Substitutions in an antibody Fv against a bacterial RNA-binding protein

The target was an RNA-binding protein from Hyphomicrobiales, and the binder was an antibody Fv, a heavy and a light variable domain. The chosen site posed a mixed chemical problem. Much of it was greasy, built from leucines, alanines and a valine, which favor water-excluding contact. Among these sat arginines and glutamates, which are costly to bury without a partner, and stretches of exposed backbone that could take hydrogen bonds. A binder had to cover the greasy part while coping with charges of both signs. Everything below, structures and outcomes alike, came from a structure prediction model; no assay measured any of it.

Target sequence: MARQRERTDPPEPASPARQRIDLFIWHARFLRSRSAAADLVRKGHVRVNALRVTQPGHSLKTGDVLTLALPGRTWIVRVEAFSERRGPAEAGLALYTRLDAAMDATSA

Starting binder: VH: QVQLQQPGAELVKPGASVKVSCKASGYTPSLPAFYWVKQRPGQGLEWIGRIATEFGVANYNQKFKGKATLTVDKSSSTAYMQLSSLTSEDSAVYYCAIQLDLDSSYLEYWGQGTSVTVSS VL: DIVMTQSQKFMSTSVGDRVSVTCKASQNVLNALAWYQQKPGQSPKALIYSASNRASGVPDRFTGSGSGTDFTLTISNVQSEDLAEYFCQQLFSITGTFGAGTKLELK

Predicted complex (target, then binder):
Amino acid sequence: MARQRERTDPPEPASPARQRIDLFIWHARFLRSRSAAADLVRKGHVRVNALRVTQPGHSLKTGDVLTLALPGRTWIVRVEAFSERRGPAEAGLALYTRLDAAMDATSA
Amino acid sequence: QVQLQQPGAELVKPGASVKVSCKASGYTPSLPAFYWVKQRPGQGLEWIGRIATEFGVANYNQKFKGKATLTVDKSSSTAYMQLSSLTSEDSAVYYCAIQLDLDSSYLEYWGQGTSVTVSS
Amino acid sequence: DIVMTQSQKFMSTSVGDRVSVTCKASQNVLNALAWYQQKPGQSPKALIYSASNRASGVPDRFTGSGSGTDFTLTISNVQSEDLAEYFCQQLFSITGTFGAGTKLELK
Repeated sequence: MARQRERTDPPEPASPARQRIDLFIWHARFLRSRSAAADLVRKGHVRVNALRVTQPGHSLKTGDVLTLALPGRTWIVRVEAFSERRGPAEAGLALYTRLDAAMDATSA
Repeated sequence: QVQLQQPGAELVKPGASVKVSCKASGYTPSLPAFYWVKQRPGQGLEWIGRIATEFGVANYNQKFKGKATLTVDKSSSTAYMQLSSLTSEDSAVYYCAIQLDLDSSYLEYWGQGTSVTVSS
Repeated sequence: DIVMTQSQKFMSTSVGDRVSVTCKASQNVLNALAWYQQKPGQSPKALIYSASNRASGVPDRFTGSGSGTDFTLTISNVQSEDLAEYFCQQLFSITGTFGAGTKLELK
């Protein structure tokens, strides 16, 4: 029999505390496959807190600022959360804040 | 017309805890995050933490780790901040605020604030 | 933490004047900068987001400018209702730090 908890709701986060950078890039829907995300990292197209990262297993935390040199454009995003799987598009948008969105409007 | 409802005042004793609520209404179903801000007279605005409603993920100003605990009840659109081990330094107005558009850098809607007074 | 410095704690002005409130970040925050107005006894009200965009319902006499580390809120044609305290906030980092505030006083 499962133990009952008090009705005062303690925090029950579903999000991992940390996540591999290749998984995050894939879960956030920046790229369509995990292997493409790992390749982006290996090729030196990703910076974490302004420092280039080439290991696809690099461990991210919330608050990290990523620079992603994606095909066609560069994105600067802040990590907001991690999901346990690649979900629908709306769930991917919840994982980051785009820090350069206003600059993108002027460059278009 | 997002509205954030907070209790106006909480009077508490040193060493106790208080749980401040922030009920949101009128927001869209996408991605609100609740932010909590402390304001003491003469010290300005101080960010405490945020909780992302979708995943219940809380992030804290390091200064408030161990002092503040953030939770959210999705079904009632209500965020909670619990302050523990209260001292006179915790007497302040506490605001909740919401950023609806994650790509716009501001806290668009603010509650009226809860005045927490810690007195013996 | 990113330190946000508002070097002027108080500013005195007259109705009709133009005043500029400055805010400096300790590191590059791109344009992830907001300005808030707080009148006595009230909660903060958003004025400017993303450094230069006016929030809804904010009069066009309020303008934000700057990027990177140096930001300015300019109030043209100051009105008596503009008596308030003004805060900048960076939202580049998740710890969203505020400046200490600048109180605008009318003569």

Residues were numbered sequentially along each chain, not by an antibody scheme. In the starting model, heavy Leu31, Phe55 and Val57 covered target leucines and alanines, while heavy Arg50 paired with target Glu80 but also lay near the like-charged Arg78. On the light chain, Leu30 and Phe92 met target Leu99, and Leu91, Phe92 and Ser93 offered backbone hydrogen bonds to Arg78. This design was the first template. Each mutant was compared with the template of the moment and replaced it only if it was predicted to be better.

The first mutant paired heavy Asn59Tyr with light Leu91Tyr. Asn59, in CDR-H2, had hydrogen bonded to target Thr62; Leu91, in CDR-L3, had reached Arg78 through its backbone. Together, the substitutions made predicted binding much weaker, and the template stayed. The model gave no reliable placement for either tyrosine. Added bulk may have disturbed a close fit, but the pair could not be separated.

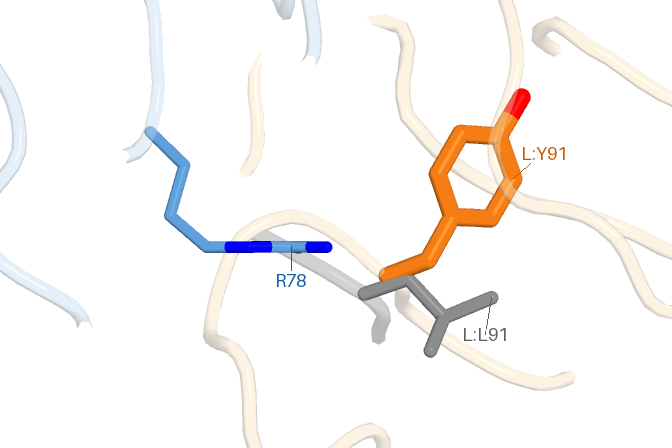
Close-up of light Leu91Tyr, with the old side chain in gray, the new one in orange and target Arg78 in blue. Throughout, dashed lines are the polar contacts of just the one model drawn; the text follows the consensus of the predictions, so the two can differ.

Next came heavy Gly56Leu, also in CDR-H2, where the glycine had made only slight contact with target Pro13. The Gly56Leu variant was predicted to keep its affinity, so the template was retained. Leu56 merely grazed Glu12, although heavy Lys74 gained a salt bridge to that same glutamate. A charge pair at the rim, probably exposed to water, may have added little.

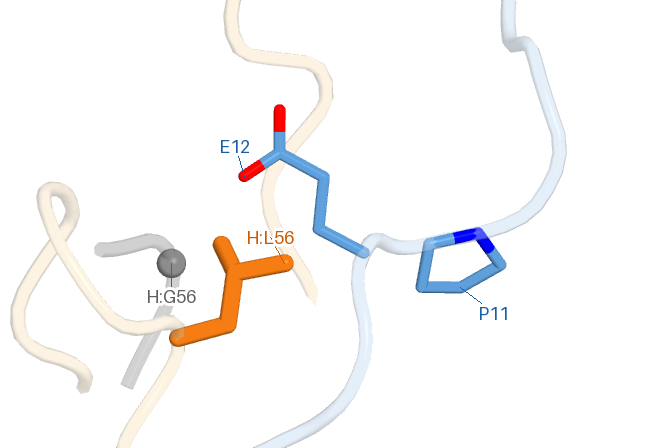
Close-up of heavy Gly56Leu beside target Pro11 and Glu12.

Heavy Phe55Asp changed a CDR-H2 residue whose ring had rested on target Ala81, Ser83 and Leu95. Introduced into the binder, it gave an affinity that was, by prediction, severely compromised, and the template was unchanged. No trustworthy pose emerged for Asp55. The likely reason was that a charged carboxylate is a poor substitute for an aromatic ring against greasy neighbors.

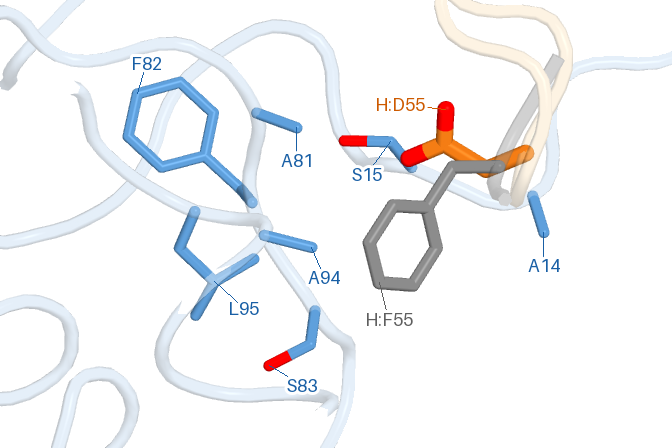
Close-up of heavy Phe55Asp, laid onto the earlier design's pose, near target Ala14, Ser15, Ala81, Phe82, Ser83, Ala94 and Leu95.

Heavy Leu31Asp/Asp103Leu altered two loops at once. Leu31, in CDR-H1, had covered target Leu93 and Ala94; Asp103, in CDR-H3, had used its side chain to hydrogen bond to the backbone of Arg98, and had also touched Ala101. The pair was predicted to destabilize the complex strongly, and the template was kept. Neither new residue could be placed with confidence. A charge facing leucine and the loss of a polar side chain near Arg98 were both plausible causes, not distinguishable here.

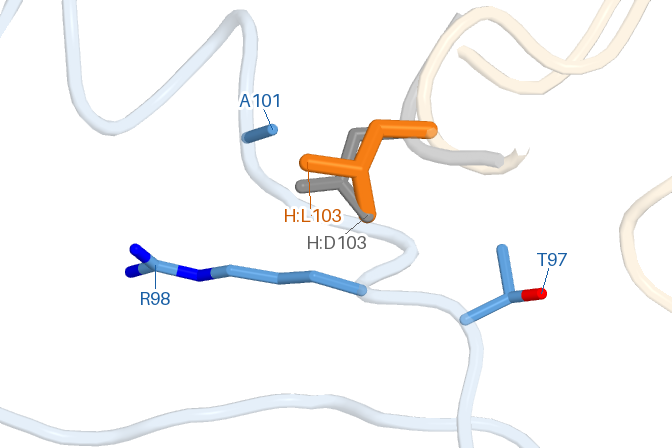
Close-up of heavy Asp103Leu, laid onto the earlier design's pose, near target Thr97, Arg98 and Ala101.

Heavy Leu31Ser then tested the CDR-H1 position alone, again replacing the leucine that lay against Leu93 and Ala94. With Leu31Ser, the binder likely ranked alongside the template, which was not replaced. Ser31 kept only a light touch on Ala94. The greasy contact made by Leu31 therefore seemed to contribute little by itself, and a small, uncharged residue was tolerated.

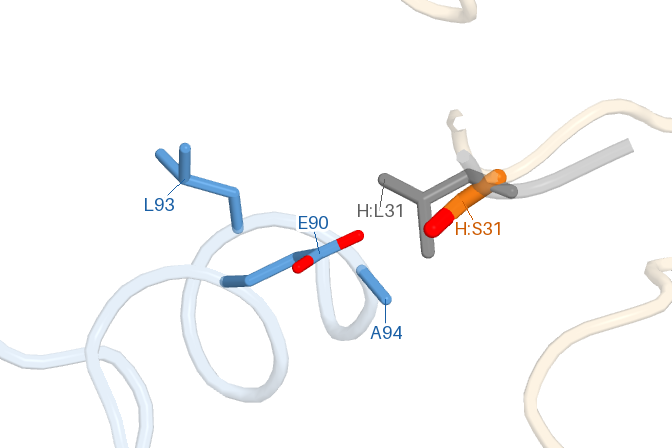
Close-up of heavy Leu31Ser beside target Glu90, Leu93 and Ala94.

The following mutant joined light Leu30Phe and Phe92Asp. Leu30, in CDR-L1, had contacted target Ile76 and Leu99; Phe92, in CDR-L3, had covered Val65 and Leu99 while its backbone bonded to Arg78. The two substitutions made predicted binding far weaker, and the template remained. Neither new side chain had a dependable position. Aspartate among greasy residues was a likely liability, but the share owed to Phe30 stayed unknown.

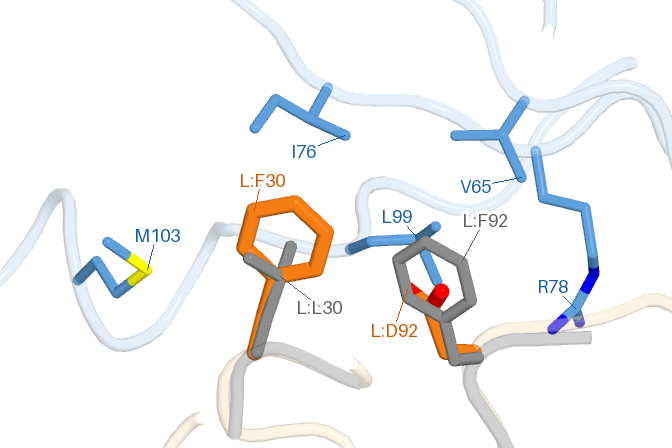
Close-up of light Phe92Asp and Leu30Phe, laid onto the earlier design's pose, near target Val65, Ile76, Arg78, Leu99 and Met103.

Light Leu30Asn/Leu91Ile returned to two of these loops. Leu30 had its contacts with Ile76 and Leu99, and Leu91 its backbone bond to Arg78. The Leu30Asn/Leu91Ile variant was predicted to lose much of its affinity, so the template held. The new contacts could not be read with confidence. Polar asparagine suits a greasy pocket poorly, which may have mattered, though the isoleucine could not be cleared.

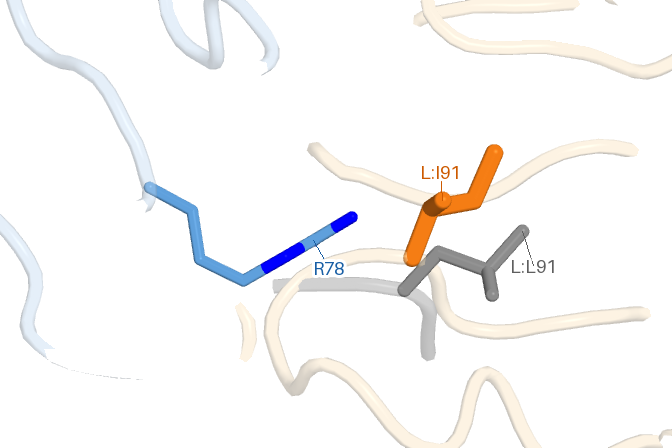
Close-up of light Leu91Ile beside target Arg78.

In the next mutant, heavy Leu31Ile accompanied light Ser93Tyr. Leu31 had lain against Leu93 and Ala94, and Ser93, in CDR-L3, had given a backbone hydrogen bond to Arg78. Introduced into the binder, the pair gave an affinity predicted to be badly compromised, and the template carried on. Neither replacement was placed reliably. Since the milder Leu31Ser had been tolerated, the bulky tyrosine was the likelier suspect, but no mutant tested it alone.

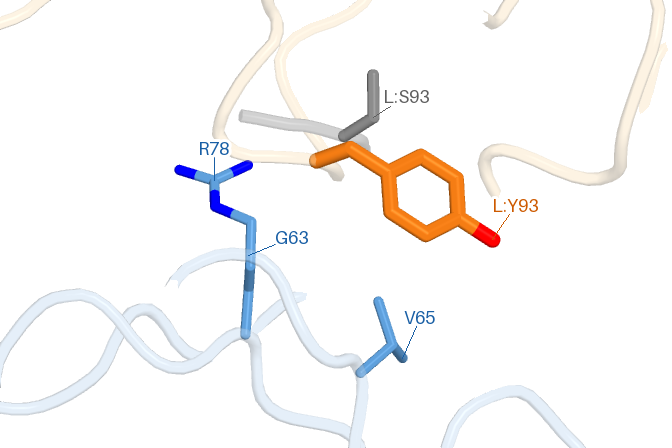
Close-up of light Ser93Tyr, laid onto the earlier design's pose, near target Gly63, Val65 and Arg78.

Light Leu30Tyr was a single substitution at the residue touching Ile76 and Leu99. It was predicted to destabilize the complex with the target severely, leaving the template as it was. Tyr30 had no confident placement. Its larger, partly polar side chain probably did not suit the space that leucine had filled.

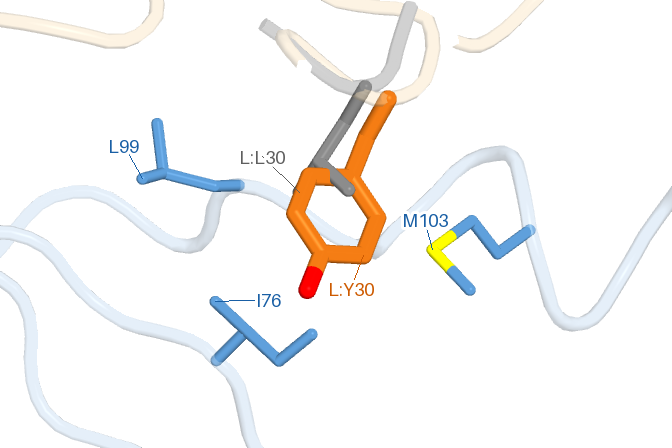
Close-up of light Leu30Tyr beside target Ile76, Leu99 and Met103.

Heavy Glu54Tyr replaced a CDR-H2 glutamate that had made no lasting contact with the target, though target Glu90 lay in the site. With Glu54Tyr, the binder likely ranked above the template, and it became the new one. Tyr54 settled against Glu90, Ala91 and Ala94. An aromatic ring had taken the place of an idle negative charge, which probably explained the gain.

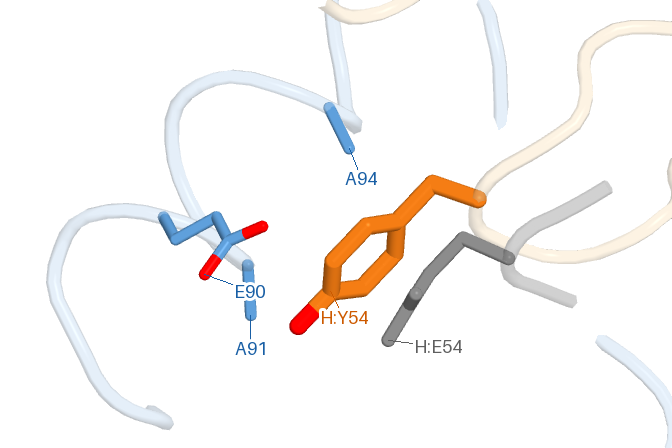
Close-up of heavy Glu54Tyr beside target Glu90, Ala91 and Ala94.

Heavy Ser105Phe and light Asn31Ser were then added to that template. Ser105, in CDR-H3, had no steady target contact; Asn31, in CDR-L1, had rested on Met103. Together they made predicted binding stronger, and the double mutant became the template. Phe105 now covered Thr97 and Leu99, while Ser31 only brushed Ala102. New aromatic contact was the likely source, though the two had not yet been separated.

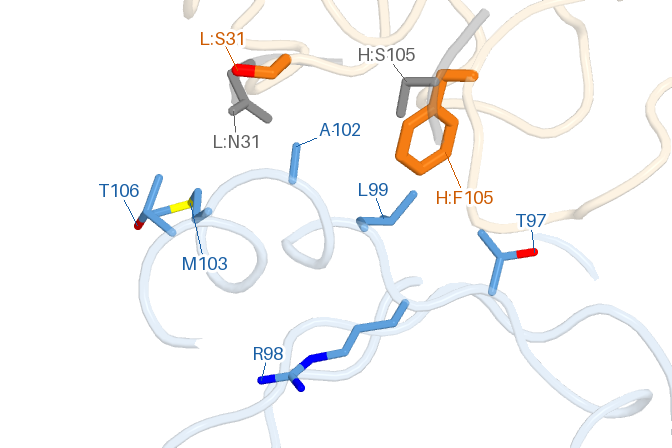
Close-up of light Asn31Ser and heavy Ser105Phe beside target Thr97, Arg98, Leu99, Ala102, Met103 and Thr106.

Heavy Asp103Ser removed the side chain that hydrogen bonded to the backbone of Arg98. The Asp103Ser variant was predicted to keep its affinity, and the template stayed in place. Ser103 made no steady contact, so that single hydrogen bond appeared to be worth little in this setting.

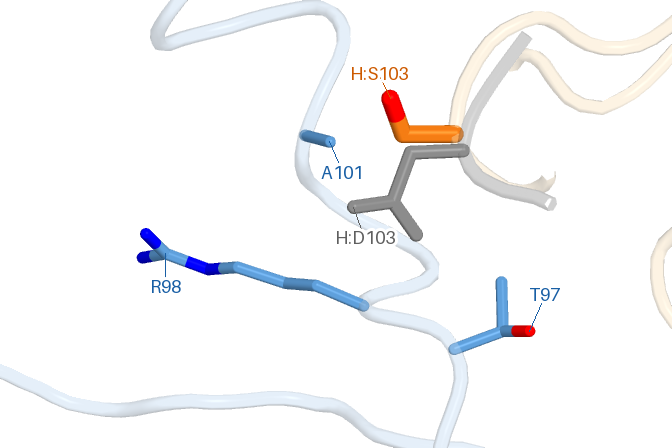
Close-up of heavy Asp103Ser beside target Thr97, Arg98 and Ala101.

Heavy Phe55Ser revisited the CDR-H2 phenylalanine, which in this template covered Ala81, Ser83, Ala94 and Leu95. Introduced into the binder, it gave an affinity predicted to be heavily compromised; the template was not replaced. Ser55 only skimmed Ala14 and Ser15. Tyr54 also lost Glu90 and Ala91, and Val57 lost Ala81. Serine was probably too small and polar to replace the ring's greasy contact.

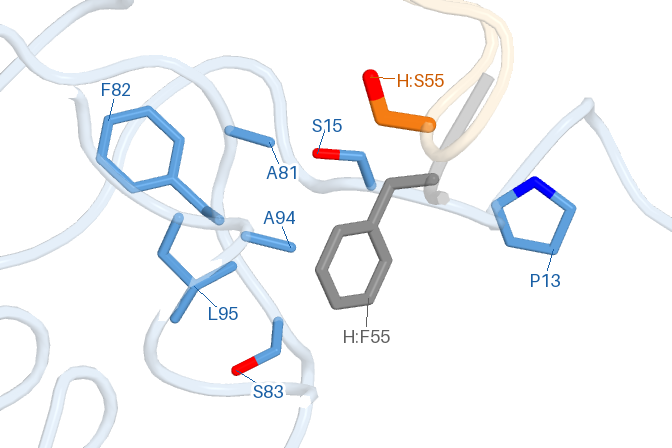
Close-up of heavy Phe55Ser beside target Pro13, Ser15, Ala81, Phe82, Ser83, Ala94 and Leu95.

Heavy Asp103Glu lengthened the acidic side chain bonded to the backbone of Arg98. It was predicted to leave the complex with the target unchanged, and so was the template. Glu103 kept the hydrogen bond and added contact with Arg98 and Ala101, while heavy Leu102 gained Thr97. The contacts did not explain why these additions brought no benefit.

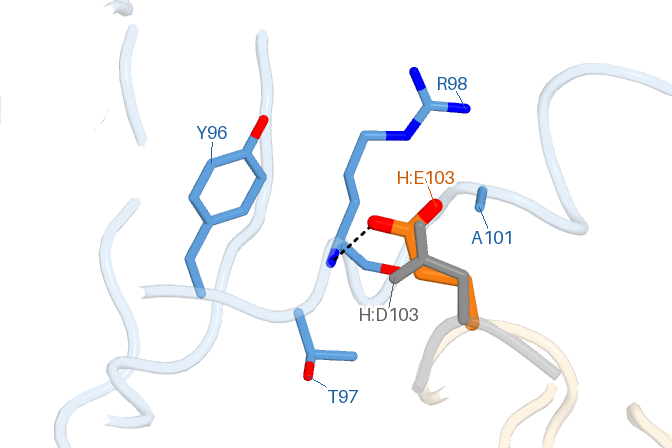
Close-up of heavy Asp103Glu beside target Tyr96, Thr97, Arg98 and Ala101.

Heavy Tyr54Gly was combined with light Ile94Arg. Tyr54 had covered Glu90, Ala91 and Ala94; Ile94, in CDR-L3, had contacted Gly63 and Arg78. With both substitutions, the binder likely ranked far below the template, which was retained. Gly54 made no steady contact. Arg94 did gain hydrogen bonds to Thr62, but the bond from heavy Asn59 to Thr62 and the backbone bond from light Ser93 to Arg78 both disappeared. Losing the tyrosine ring and placing arginine near Arg78 were both plausible costs.

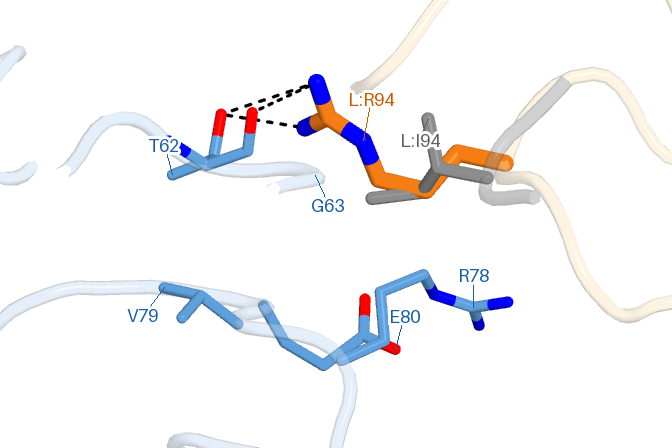
Close-up of light Ile94Arg beside target Thr62, Gly63, Arg78, Val79 and Glu80.

Heavy Tyr54Trp/Leu102Met followed. Tyr54 had its three contacts at Glu90, Ala91 and Ala94, and Leu102, in CDR-H3, had lain against Glu80. The pair made predicted binding weaker, and the template stood. Trp54 kept all three contacts, but Met102 touched its surroundings only lightly. The whole pose shifted, and Leu31, Phe55 and Val57 each lost a contact. The larger ring may have forced that movement, though Met102 could have contributed.

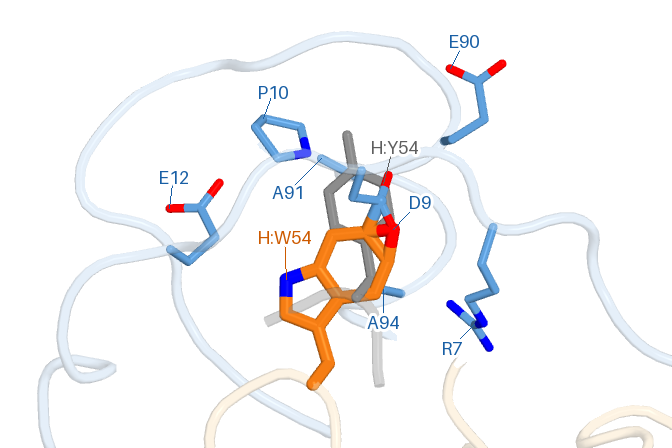
Close-up of heavy Tyr54Trp beside target Arg7, Asp9, Pro10, Glu12, Glu90, Ala91 and Ala94.

Light Ser31Asn restored the original CDR-L1 residue in place of a serine that barely met Ala102. The Ser31Asn variant was predicted to keep its affinity, and the template was kept. Asn31 rested on Met103 once more. Because undoing this change cost nothing, the earlier gain of the Ser105Phe/Asn31Ser pair probably came mostly from Phe105.

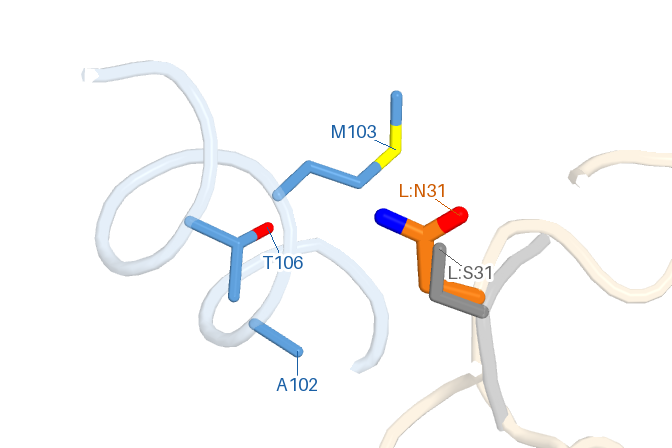
Close-up of light Ser31Asn beside target Ala102, Met103 and Thr106.

Heavy Arg50His/Asp103Asn changed two charged residues. Arg50, in CDR-H2, had formed a salt bridge to Glu80 while sitting near Arg78; Asp103 had bonded to the backbone of Arg98. Introduced into the binder, the pair gave an affinity that was predicted to be improved, and this mutant became the template. His50 made no steady contact, whereas Asn103 kept its hydrogen bond. Leu102 gained Ala94 and Phe105 gained Ala101 and Ala102, although Asn59 lost its bond to Thr62. Relief of the repulsion from Arg78 may have helped, but neither substitution could be credited alone.

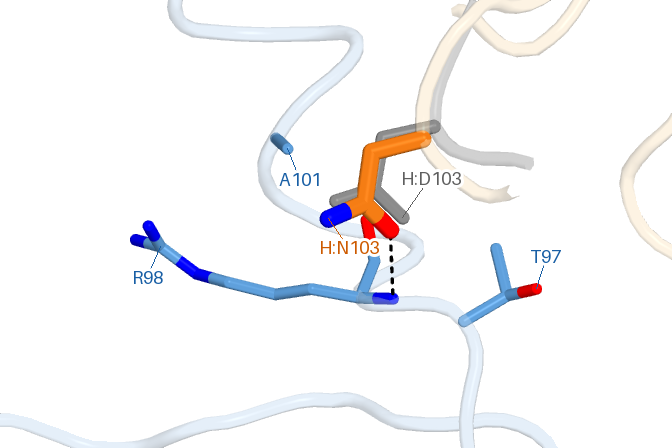
Close-up of heavy Asp103Asn beside target Thr97, Arg98 and Ala101.

That template was the overall best design, predicted to bind far better than the start. It carried heavy Arg50His, Glu54Tyr, Asp103Asn and Ser105Phe, and light Asn31Ser.

Best binder: VH: QVQLQQPGAELVKPGASVKVSCKASGYTPSLPAFYWVKQRPGQGLEWIGHIATYFGVANYNQKFKGKATLTVDKSSSTAYMQLSSLTSEDSAVYYCAIQLDLNSFYLEYWGQGTSVTVSS VL: DIVMTQSQKFMSTSVGDRVSVTCKASQNVLSALAWYQQKPGQSPKALIYSASNRASGVPDRFTGSGSGTDFTLTISNVQSEDLAEYFCQQLFSITGTFGAGTKLELK

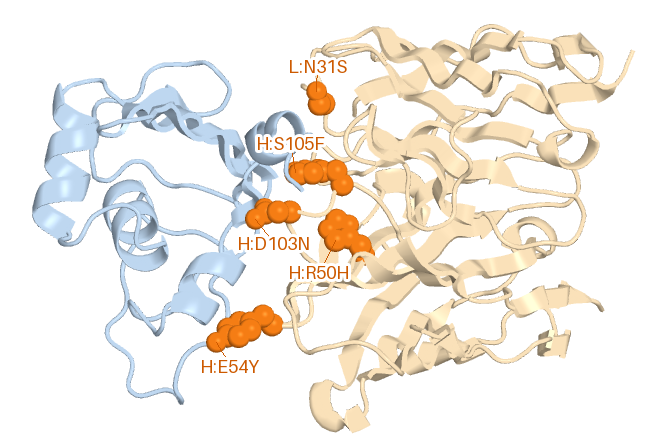
The whole complex, with the target in pale blue, the binder in pale orange and the side chains that differ from the start as orange spheres.

For this target, the predictions favored aromatic side chains on the heavy chain. Position 55 needed phenylalanine against Ala81, Ala94 and Leu95, since aspartate and serine each caused a large loss alone. Tyrosine suited position 54, beside Glu90, Ala91 and Ala94; glycine and tryptophan appeared only in weaker pairs, so their own costs stayed uncertain. Phenylalanine at 105 probably helped by covering Thr97 and Leu99.

On the light chain, leucine at 30 was favored against Ile76 and Leu99. Tyrosine failed there alone, and phenylalanine and asparagine failed in pairs. Phe92 filled a similar greasy role, and its neighbors 91 and 93 bonded to Arg78 through their backbones; every change tried at these three positions came in a losing pair, so caution was the safer reading.

Other positions were more forgiving. Heavy 31 accepted serine, light 31 accepted serine or asparagine, and heavy 103 accepted serine or glutamate, with asparagine part of a winning pair. The predictions advised against putting charged or small polar residues where greasy contact was needed, and gave a more tentative warning against extra positive charge near Arg78.